# Antibody changes against an archaeal SRP19

The target is the signal recognition particle 19 kDa protein (SRP19) from Archaea.

Target sequence: MIPKSEGKVVVWPVYFDSRLPRSLGRKVPKSLAVENPRADEIAEVARELGLEPEIVRGKHYPSVWWEEYGGYVLVKKVAGKYQLLKLIAEKLVEKRRRSRE

Starting antibody Fv, with each chain numbered sequentially: VH: QVQLQQSGAELVRPGTSVKVSCKASGYTFTYFNIQWIKQRPGQGLEWIGVIFPFDDDSDYNANFKGKATLTADKSSSIVYMQLSSLTSDDSAVYFCARMSPASPFSLGYWGQGTTLTVSS VL: DVVMTQTPLSLPVSLGDQASISCSSSQSLVDSRGNNILHWYLQKPGQSPKLLIYKASNLDSGVPDRFSGSGSGTYFTLKISRVEAEDLGVYFCSQALEDPFTFGGGTKLEIK

Here is the predicted structure of the unmutated complex.
Amino acid sequence: MIPKSEGKVVVWPVYFDSRLPRSLGRKVPKSLAVENPRADEIAEVARELGLEPEIVRGKHYPSVWWEEYGGYVLVKKVAGKYQLLKLIAEKLVEKRRRSRE
Amino acid sequence: QVQLQQSGAELVRPGTSVKVSCKASGYTFTYFNIQWIKQRPGQGLEWIGVIFPFDDDSDYNANFKGKATLTADKSSSIVYMQLSSLTSDDSAVYFCARMSPASPFSLGYWGQGTTLTVSS
Amino acid sequence: DVVMTQTPLSLPVSLGDQASISCSSSQSLVDSRGNNILHWYLQKPGQSPKLLIYKASNLDSGVPDRFSGSGSGTYFTLKISRVEAEDLGVYFCSQALEDPFTFGGGTKLEIK
């Protein structure tokens, strides 16, 4: 089961995976998604946003249990979950674009 | 062994709401999403949305946003679909379904269907 | 939305005949790993749909080998080598690659 930390939001990499439909767990539009997102990458982005991330490794999202994303990330709840996901997604897309340069 | 047992037929008036249930058994409830499918007489199948019991979250076909609301009760392993502001267009058979273990996108297990009739 | 088009709408047969049902999609159904995310279902009168074929060509457990699926990309075919009475009903193709999931309009397999 997903552990809950008071004041924290669980952020699964699948939420940002452009390879998957929303029905399997993507929570942002494809324009705000990337291929095969990594927990480490999400944690880095969350840190830059001041969200105090913590990676929980060795966990798989049930609907896509075969996908290995490196775990999930706990972030500080400074806004509603979808608002936080959009902030993280925007930064993640930007990070991927910079890395391709 | 996997079973999805839906609630019985409903006859309701326009403008009201109805709540249909789907009880899951034979597997760990939070490990699989439940999908909802609409079938009107003489019409094809239309995907309504999905509920993620693992996250307590749901997602919908745009055509059903504001019409359908999916919730789950993990303690009883029941998924609910509420349909609001009912019209005759909502008269249909509604199915809950779960993915096959062989293919994550295919619907290998289906409930028996719930017939909804909206009549004045 | 991905539009799924099935032909024919009705397919009258005699028992023992071969049957062929086609399904096309408005865009490719190939995912990032090369799988075709196209499934076939049979709905018998008064029953729920039953999965027959997943990912274009894989038979679901318990489905007789007289059923086969083929195709790739935007065009797919379901074939029955020798139709039996239990095969009668409405066949639907479905794509599950893109949101929302969409279904073909159905093909009714019925006795002449």
């Amino acid at each position: 089961m997903i552990p809950k930390s008071e004041g924290k939001v669980v952020v699964w990499p699948v939420y940002f995976d452009s390879r998957l439909p929303r029905s399997l767990g993507r929570k942002v539009p494809k324009s705000l998604a990337v291929e095969n997102p990594r927990a480490d990458e999400i944690a880095e982005v969350a840190r830059e946003l001041g969200l105090e991330p913590e990676i929980v490794r060795g966990k798989h999202y049930p609907s896509v249990w075969w996908e290995e994303y490196g775990g999930y990330v706990l972030v500080k709840k400074v806004a509603g979950k979808y608002q936080l996901l959009k902030l993280i997604a925007e930064k993640l897309v930007e990070k991927r674009r910079r890395s391709r340069e | 062994q996997v079973q999805l047992q839906q609630s019985g037929a409903e006859l309701v008036r326009p403008g009201t709401s109805v709540k249909v249930s789907c009880k899951a058994s034979g597997y760990t409830f939070t490990y699989f999403n439940i999908q909802w499918i609409k079938q009107r007489p003489g019409q094809g199948l239309e995907w309504i949305g999905v509920i993620f019991p693992f996250d307590d979250d749901s997602d919908y076909n745009a055509n059903f946003k504001g019409k359908a609301t999916l919730t789950a009760d993990k303690s009883s392993s029941i998924v609910y679909m509420q349909l609001s502001s009912l019209t005759s267009d909502d008269s249909a058979v509604y199915f809950c379904a779960r993915m096959s273990p062989a293919s994550p996108f295919s619907l290998g297990y289906w409930g028996q269907g719930t017939t909804l009739t909206v009549s004045s | 939305d991905v539009v799924m088009t099935q032909t024919p709408l009705s397919l009258p047969v005699s028992l023992g005949d071969q049957a062929s049902i086609s399904c096309s999609s408005s865009q490719s159904l190939v995912d990032s790993r090369g799988n075709n995310i196209l499934h076939w279902y049979l709905q018998k009168p008064g029953q729920s749909p039953k999965l027959l074929i997943y990912k274009a060509s894989n038979l679901d457990s318990g489905v007789p080998d007289r059923f086969s699926g083929s195709g790739s990309g935007t065009y797919f075919t379901l074939k029955i080598s020798r139709v039996e009475a239990e095969d009668l009903g409405v066949y639907f193709c479905s794509q599950a690659l893109e949101d929302p999931f969409t279904f073909g309009g159905g093909t009714k397999l019925e006795i002449k």

All structures and effects described here come from computation, and none has been measured experimentally.

## H:T30L, H:F52Y and H:F105V

What happens when these three changes enter the starting antibody, the first parent sequence? (H: and L: mark its heavy and light chains; residues without a prefix are the target's.)

The predicted effect is negative, and the parent stays. In the parent, H:Phe52 in CDR-H2 lies against Ser23, Leu24 and Gly25, H:Phe105 in CDR-H3 covers Pro21 and Leu24, and H:Thr30 grazes Pro62. The variant cannot be placed reliably on the target, so its contacts are unknown. An added hydroxyl at H:52 or a smaller side chain at H:105 could each spoil the fit.

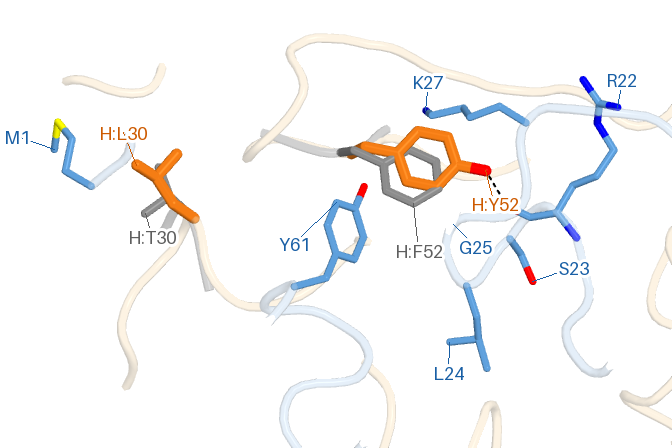
H:F52Y and H:T30L with target residues including Ser23, Leu24 and Gly25, showing old side chains in gray, new ones in orange and the target in blue. These views use one predicted model apiece and draw its polar contacts as dashes; some don't hold up in repeat predictions, and the text doesn't count them.

## H:F32D, H:Q35Y and H:F105W

How does an aspartate fare alongside two new aromatic side chains?

The combination is computed to be favorable and becomes the parent sequence. H:Trp105 keeps Pro21 and Leu24 and also reaches Leu20. In CDR-H1, H:Gln35 only brushed Ser23, whereas H:Tyr35 rests against it and hydrogen-bonds to its backbone, a bond that H:Asn33 gives up. H:Asp32 makes slight contact with Ser63. Fuller coverage by the larger rings plausibly helps, though no change is tested alone.

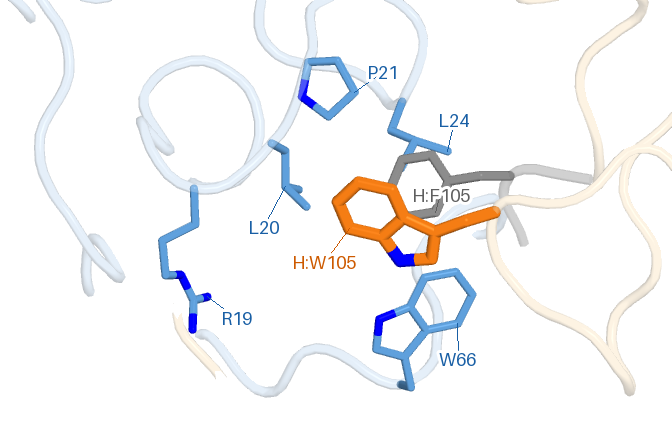
H:F105W beside Leu20, Pro21 and Leu24.

## H:D55S, H:D59R and L:S32G

What follows from replacing two CDR-H2 aspartates and a CDR-L1 serine?

The result is predicted to be very damaging, so the parent is kept. H:Asp55 had hydrogen-bonded to Tyr15 and Tyr61 and formed a salt bridge with Lys27. H:Asp59 lay against Arg22, and L:Ser32 against Arg19. No dependable complex emerges, but chemistry suggests that serine forfeits the salt bridge while arginine puts positive charge near Arg22.

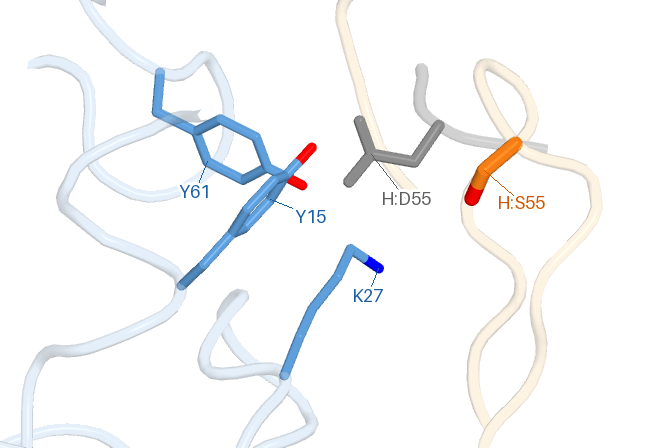
H:D55S with Tyr15, Lys27 and Tyr61.

## H:Y35R, L:R33G and L:F101E

Can charged residues take the place of two rings next to Ser23?

This design is less likely to bind, by the model, and is set aside. H:Arg35 still touches Ser23 but loses tyrosine's backbone hydrogen bond. L:Glu101 in CDR-L3 hydrogen-bonds to Ser23 but gives up phenylalanine's packing on it and Pro21. L:Gly33 drops both a salt bridge to Glu67 and a like-charge approach to Arg19. New polar contacts elsewhere apparently fail to repay the losses.

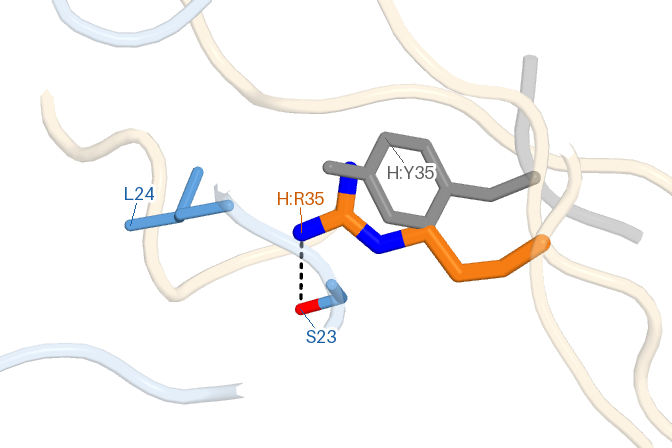
H:Y35R next to Ser23 and Leu24.

## H:D55N, H:M99N and L:F101P

What do two asparagines and a proline do at these contact positions?

Their predicted effect is strongly negative, and the parent stands. With no credible arrangement of the complex, the causes can only be inferred. Asparagine resembles H:Asp55 in shape but has no charge to offer Lys27. The other changes remove the nonpolar side chain of H:Met99 from Leu24 and the ring of L:Phe101 from Pro21 and Ser23.

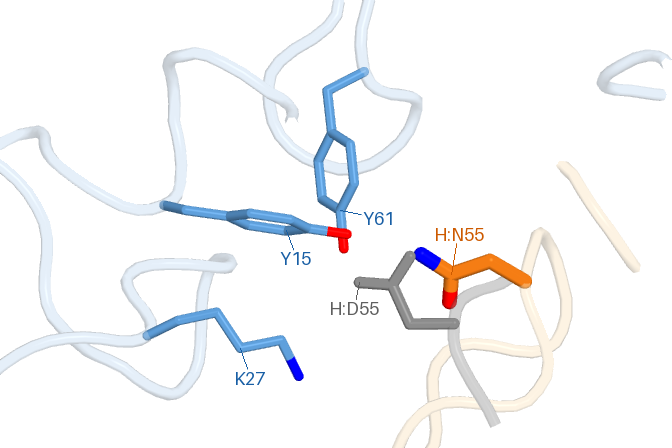
H:D55N with Tyr15, Lys27 and Tyr61.

## H:F54L

How does leucine compare with phenylalanine at this CDR-H2 position?

Leucine is predicted to be advantageous and joins the parent sequence. H:Phe54 touched Ile2, Trp12, Tyr61 and Pro62, and H:Leu54 keeps all but Ile2. Because this change stands alone, it earns the credit. The contacts do not explain the gain, though a smaller, flexible hydrophobic group may settle more easily among the target's rings.

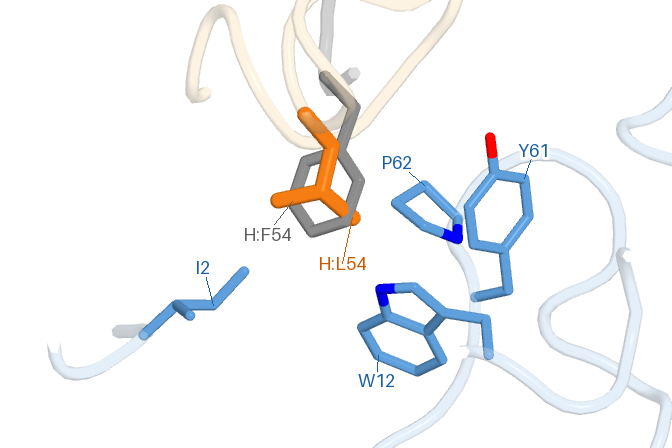
H:F54L among Ile2, Trp12, Tyr61 and Pro62.

## H:P104S, L:S32E and L:L97G

What comes of placing glutamate near Arg19 while replacing a proline and a leucine?

The set is computed to be highly unfavorable and is discarded. L:Glu32 does add a salt bridge with Arg19, H:Ser104 still meets Trp66, and L:Gly97 skims Pro21 as leucine did. These contacts leave the drop unexplained. Losing a proline and gaining a glycine might loosen both CDR3 loops.

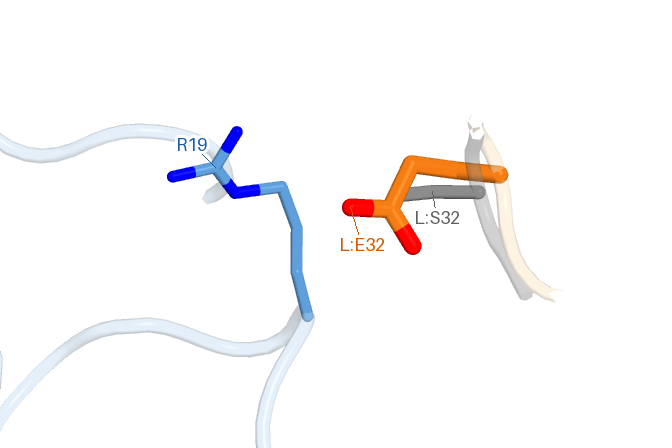
L:S32E beside Arg19.

## H:D57E

Does the length of this CDR-H2 acid matter?

It does: the predicted effect of glutamate is negative, and aspartate stays. Both form a salt bridge with Lys27, but with H:Glu57 present, the neighboring H:Asp55 no longer packs against that lysine. The extra methylene probably disturbs an arrangement that suits the shorter acid.

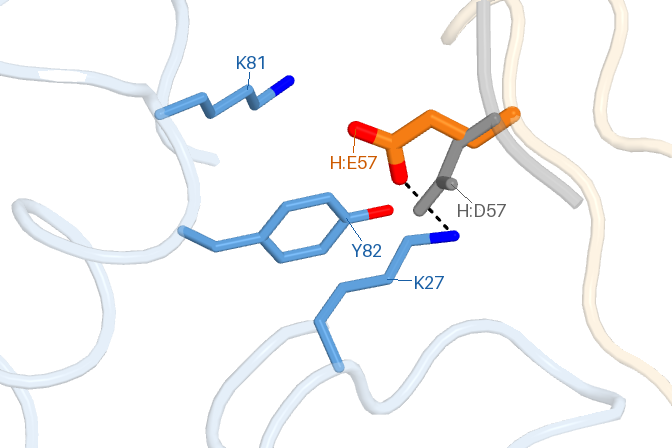
H:D57E with Lys27, Lys81 and Tyr82.

## H:F52Y, H:D59V and L:D99G

How do these changes around Arg22 and Ser23 play out?

By the model, the design is far less likely to bind, so the parent remains. L:Asp99 in CDR-L3 had hydrogen-bonded to the backbone of Arg22 and Ser23 and to the Ser23 side chain, and paired with Arg26. H:Asp59 had a salt bridge to Arg22. Neither glycine nor valine can supply these side-chain interactions. The variant has no trustworthy placement, and H:Tyr52 may share the blame.

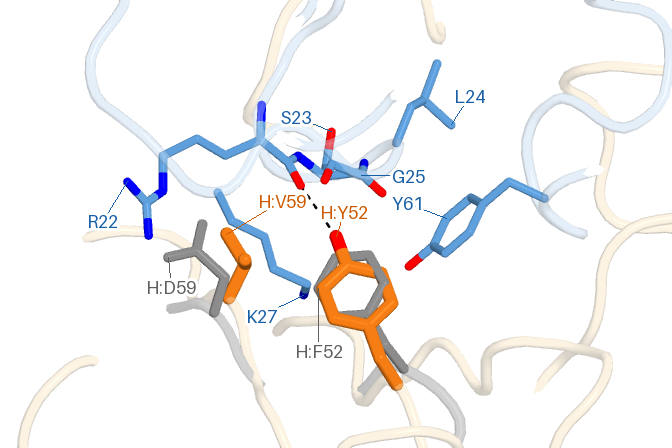
H:F52Y and H:D59V near Arg22, Ser23 and Gly25.

## H:Y35Q, H:F52Y and H:L54F

What if two positions revert to their starting residues while H:52 becomes tyrosine?

This is predicted to be severely damaging and is not carried forward. The reversions remove the tyrosine that bonded to Ser23 and the favored leucine beside Trp12. Yet the starting antibody docked with both old residues, and this variant finds no convincing fit. Suspicion falls on H:Tyr52, whose hydroxyl may crowd the surface around Ser23 and Gly25.

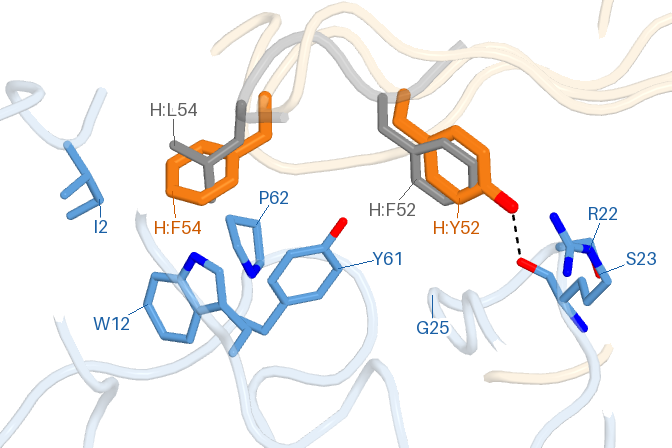
H:F52Y and H:L54F with Trp12, Ser23, Gly25, Tyr61 and Pro62.

## H:Y31S, L:R33S and L:A96S

What is the effect of three serines?

They are predicted to be tolerated, without a gain that would replace the parent. H:Ser31 has a lighter touch on Pro62 than tyrosine had, and L:Ser96, like alanine, only grazes Pro21. L:Ser33 loses the salt bridge to Glu67 but also removes a positive charge near Arg19, effects that may cancel.

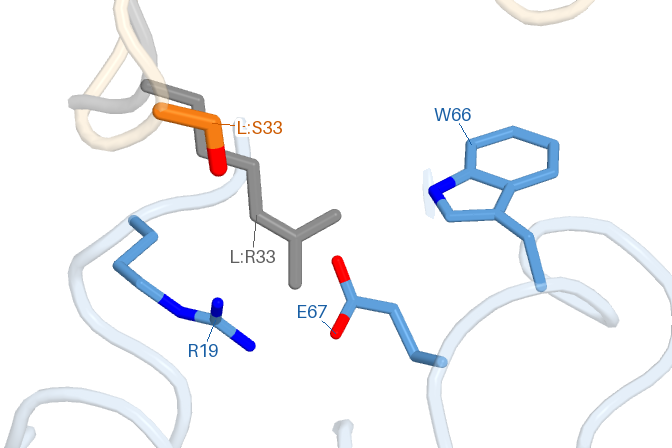
L:R33S with Arg19, Trp66 and Glu67.

## H:M99I, L:D31H and L:A96S

How does L:A96S fare with changes in CDR-H3 and CDR-L1?

The predicted effect is positive, and all three enter the parent sequence. L:Asp31 had no lasting contact, while L:His31 leans on Arg19 and hydrogen-bonds to its backbone. H:Ile99 meets Trp66, whereas methionine met Leu24. L:Phe101 now reaches Leu24, which L:Ser96 also brushes, and L:Asp99 loses its salt bridge to Arg26. Histidine and isoleucine seem the likelier contributors, but neither is isolated.

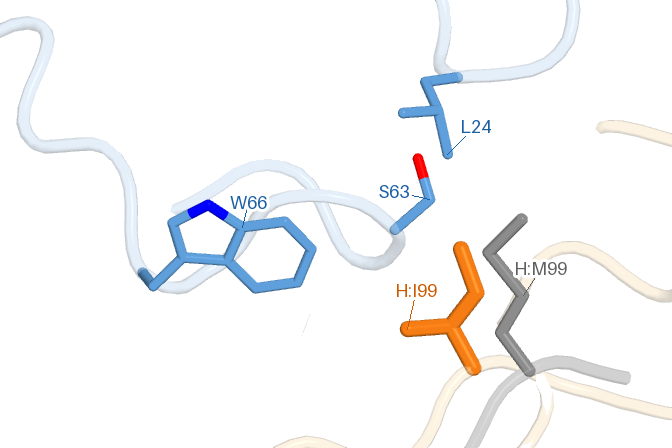
H:M99I with Leu24, Ser63 and Trp66.

## H:L107F, L:R33S and L:N35D

Does a new ring in CDR-H3, with a more negative CDR-L1, make a difference?

The computed effect is essentially neutral, and the parent is retained. None of these positions holds a steady contact before or after, including L:Arg33, which no longer pairs with Glu67 in this parent. That probably explains the indifference.

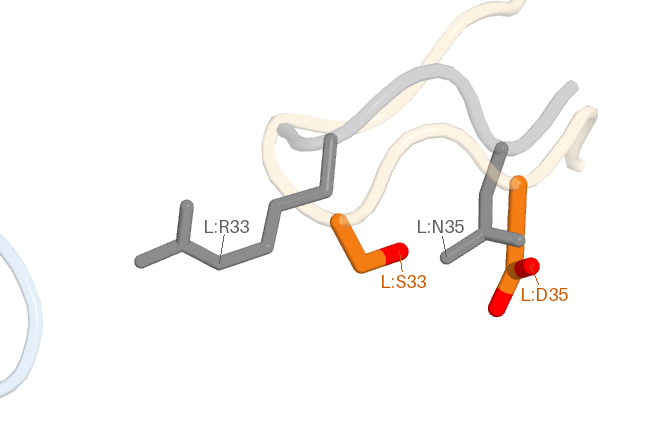
L:R33S and L:N35D, with no target residue near enough to draw.

## H:Y31S, H:P53L and L:V30L

What happens when H:Y31S is combined with two leucines?

By the model, binding is about as likely as before, so none is adopted. Neither H:53 nor L:30 engages the target in either form. H:Ser31 sits closer against Pro62 and L:Asp99 regains Arg26, while H:Trp105 loses Pro21. These shifts appear to be minor or to balance.

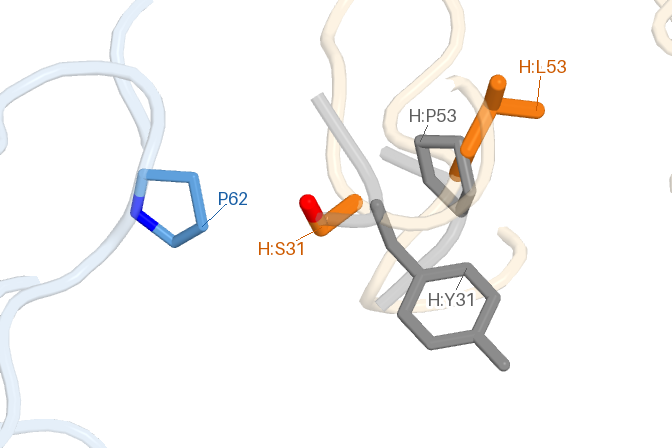
H:Y31S and H:P53L near Pro62.

## H:Y31S

What does this CDR-H1 serine do by itself?

It is predicted to be tolerated, leaving the parent in place. Tyrosine and serine both just skim Pro62, so the ring seems dispensable. The salt bridge between L:Asp99 and Arg26 returns without a clear benefit.

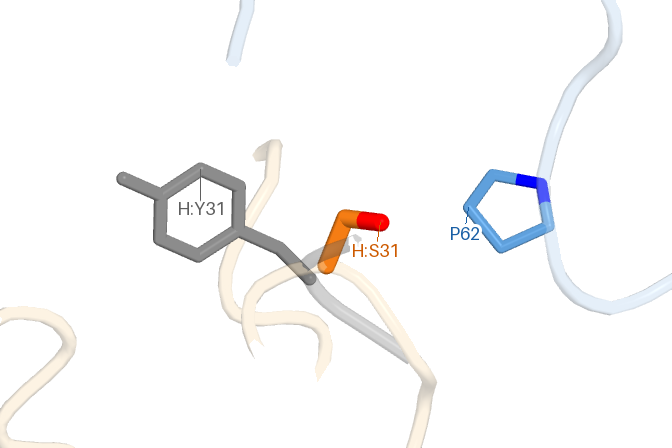
H:Y31S beside Pro62.

## H:F52L, H:I99R and H:P101Y

How does the target respond to leucine at H:52 and bulkier residues in CDR-H3?

The design is computed to be strongly unfavorable and is dropped. In the parent, H:Ile99 rests on Trp66, H:Pro101 on Trp65, and H:Phe52 on Ser23 and Gly25. The variant yields no reliable complex. Arginine and tyrosine may overfill the space beside the tryptophans, and leucine lacks phenylalanine's flat face.

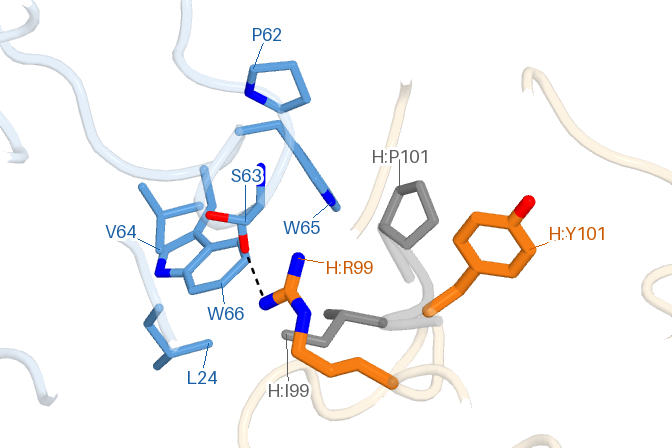
H:I99R and H:P101Y with target residues including Trp65 and Trp66.

## H:F52L, H:L54F and H:P101K

Can the CDR-H2 phenylalanine and leucine trade places while H:101 becomes lysine?

The predicted effect is negative, and the parent is kept. H:Leu52 makes only glancing contacts where phenylalanine sat firmly on Ser23 and Gly25. H:Lys101 still meets Trp65, and H:Phe54 keeps leucine's partners, although it was the less favored residue earlier. H:Trp105 and L:Phe101 both lose Pro21, suggesting a looser grip on that loop.

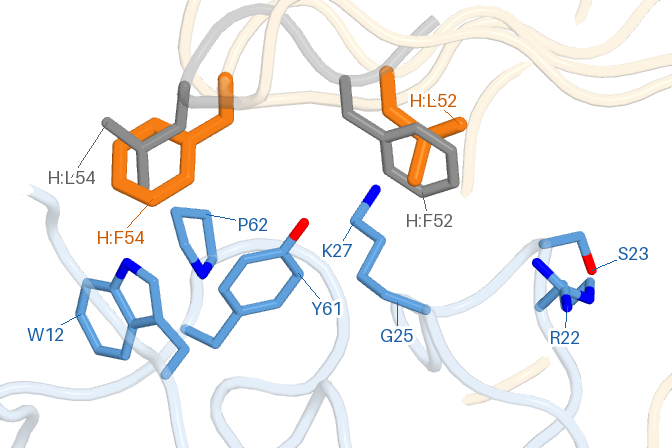
H:L54F and H:F52L with Trp12, Ser23, Gly25, Tyr61 and Pro62.

## H:L54V, H:W105L and L:L97A

What results from shrinking three hydrophobic side chains?

The design is much less likely to bind, by the model, and is not adopted. H:Trp105 spanned Leu20, Pro21, Leu24 and Trp66, but leucine reaches only Leu24 and Trp66. H:Ile99 also loses Trp66. H:Val54 keeps its partners, and L:Ala97 still brushes Pro21. The missing indole is the most visible explanation, though the other changes may contribute.

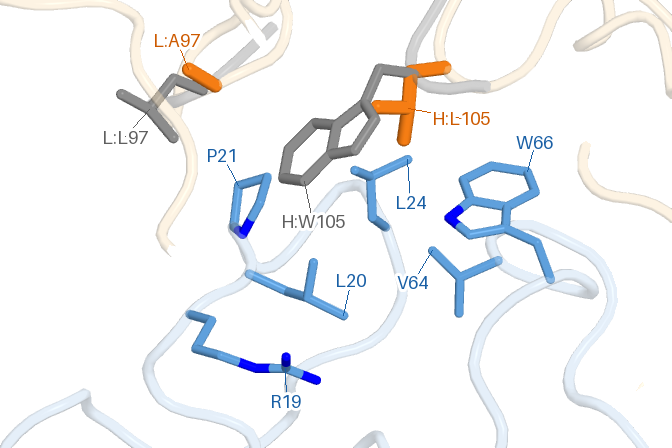
H:W105L and L:L97A with Leu20, Pro21, Leu24 and Trp66.

## What this target wants from a binder

The best design carries H:F32D, H:Q35Y, H:F54L, H:M99I, H:F105W, L:D31H and L:A96S. It is predicted to be far more favorable than the starting antibody, and its interface is modelled with confidence.

Final sequence: VH: QVQLQQSGAELVRPGTSVKVSCKASGYTFTYDNIYWIKQRPGQGLEWIGVIFPLDDDSDYNANFKGKATLTADKSSSIVYMQLSSLTSDDSAVYFCARISPASPWSLGYWGQGTTLTVSS VL: DVVMTQTPLSLPVSLGDQASISCSSSQSLVHSRGNNILHWYLQKPGQSPKLLIYKASNLDSGVPDRFSGSGSGTYFTLKISRVEAEDLGVYFCSQSLEDPFTFGGGTKLEIK

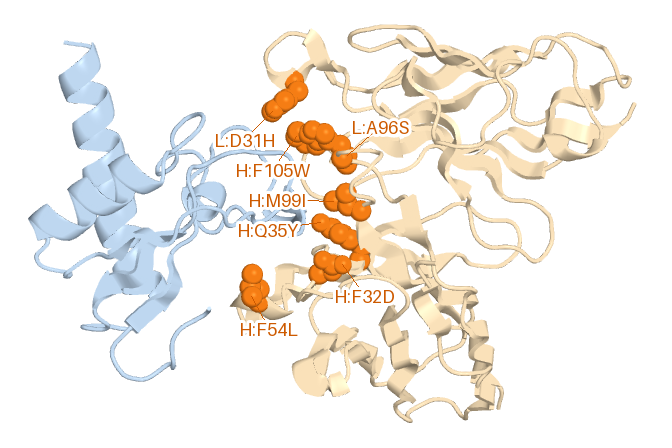
The final complex, with the target in pale blue, the antibody in pale orange and side chains that differ from the start as orange spheres.

The predictions favor surrounding the target's Arg19 to Gly25 stretch with aromatic side chains: tryptophan at H:105, phenylalanine at H:52 and L:101, and tyrosine at H:35. Hydrogen bonds to its backbone come from H:Tyr35, L:His31 and L:Asp99. Most of these preferences rest on grouped changes.

The target's own rings appear to suit compact nonpolar partners: leucine at H:54 against Trp12, Tyr61 and Pro62, and H:Ile99, H:Pro101 and H:Pro104 against Trp65 and Trp66. Its lysines are met by acids, with H:Asp55 and H:Asp57 at Lys27 and L:Glu98 at Lys30. Single changes support leucine over phenylalanine at H:54 and aspartate over glutamate at H:57.

The predictions argue against shrinking H:105, replacing H:Phe52, or removing the acids at H:55 and L:99, since every design that does so fares worse. Peripheral positions such as H:31 and L:33 accept serine, and a new salt bridge does not guarantee a better design.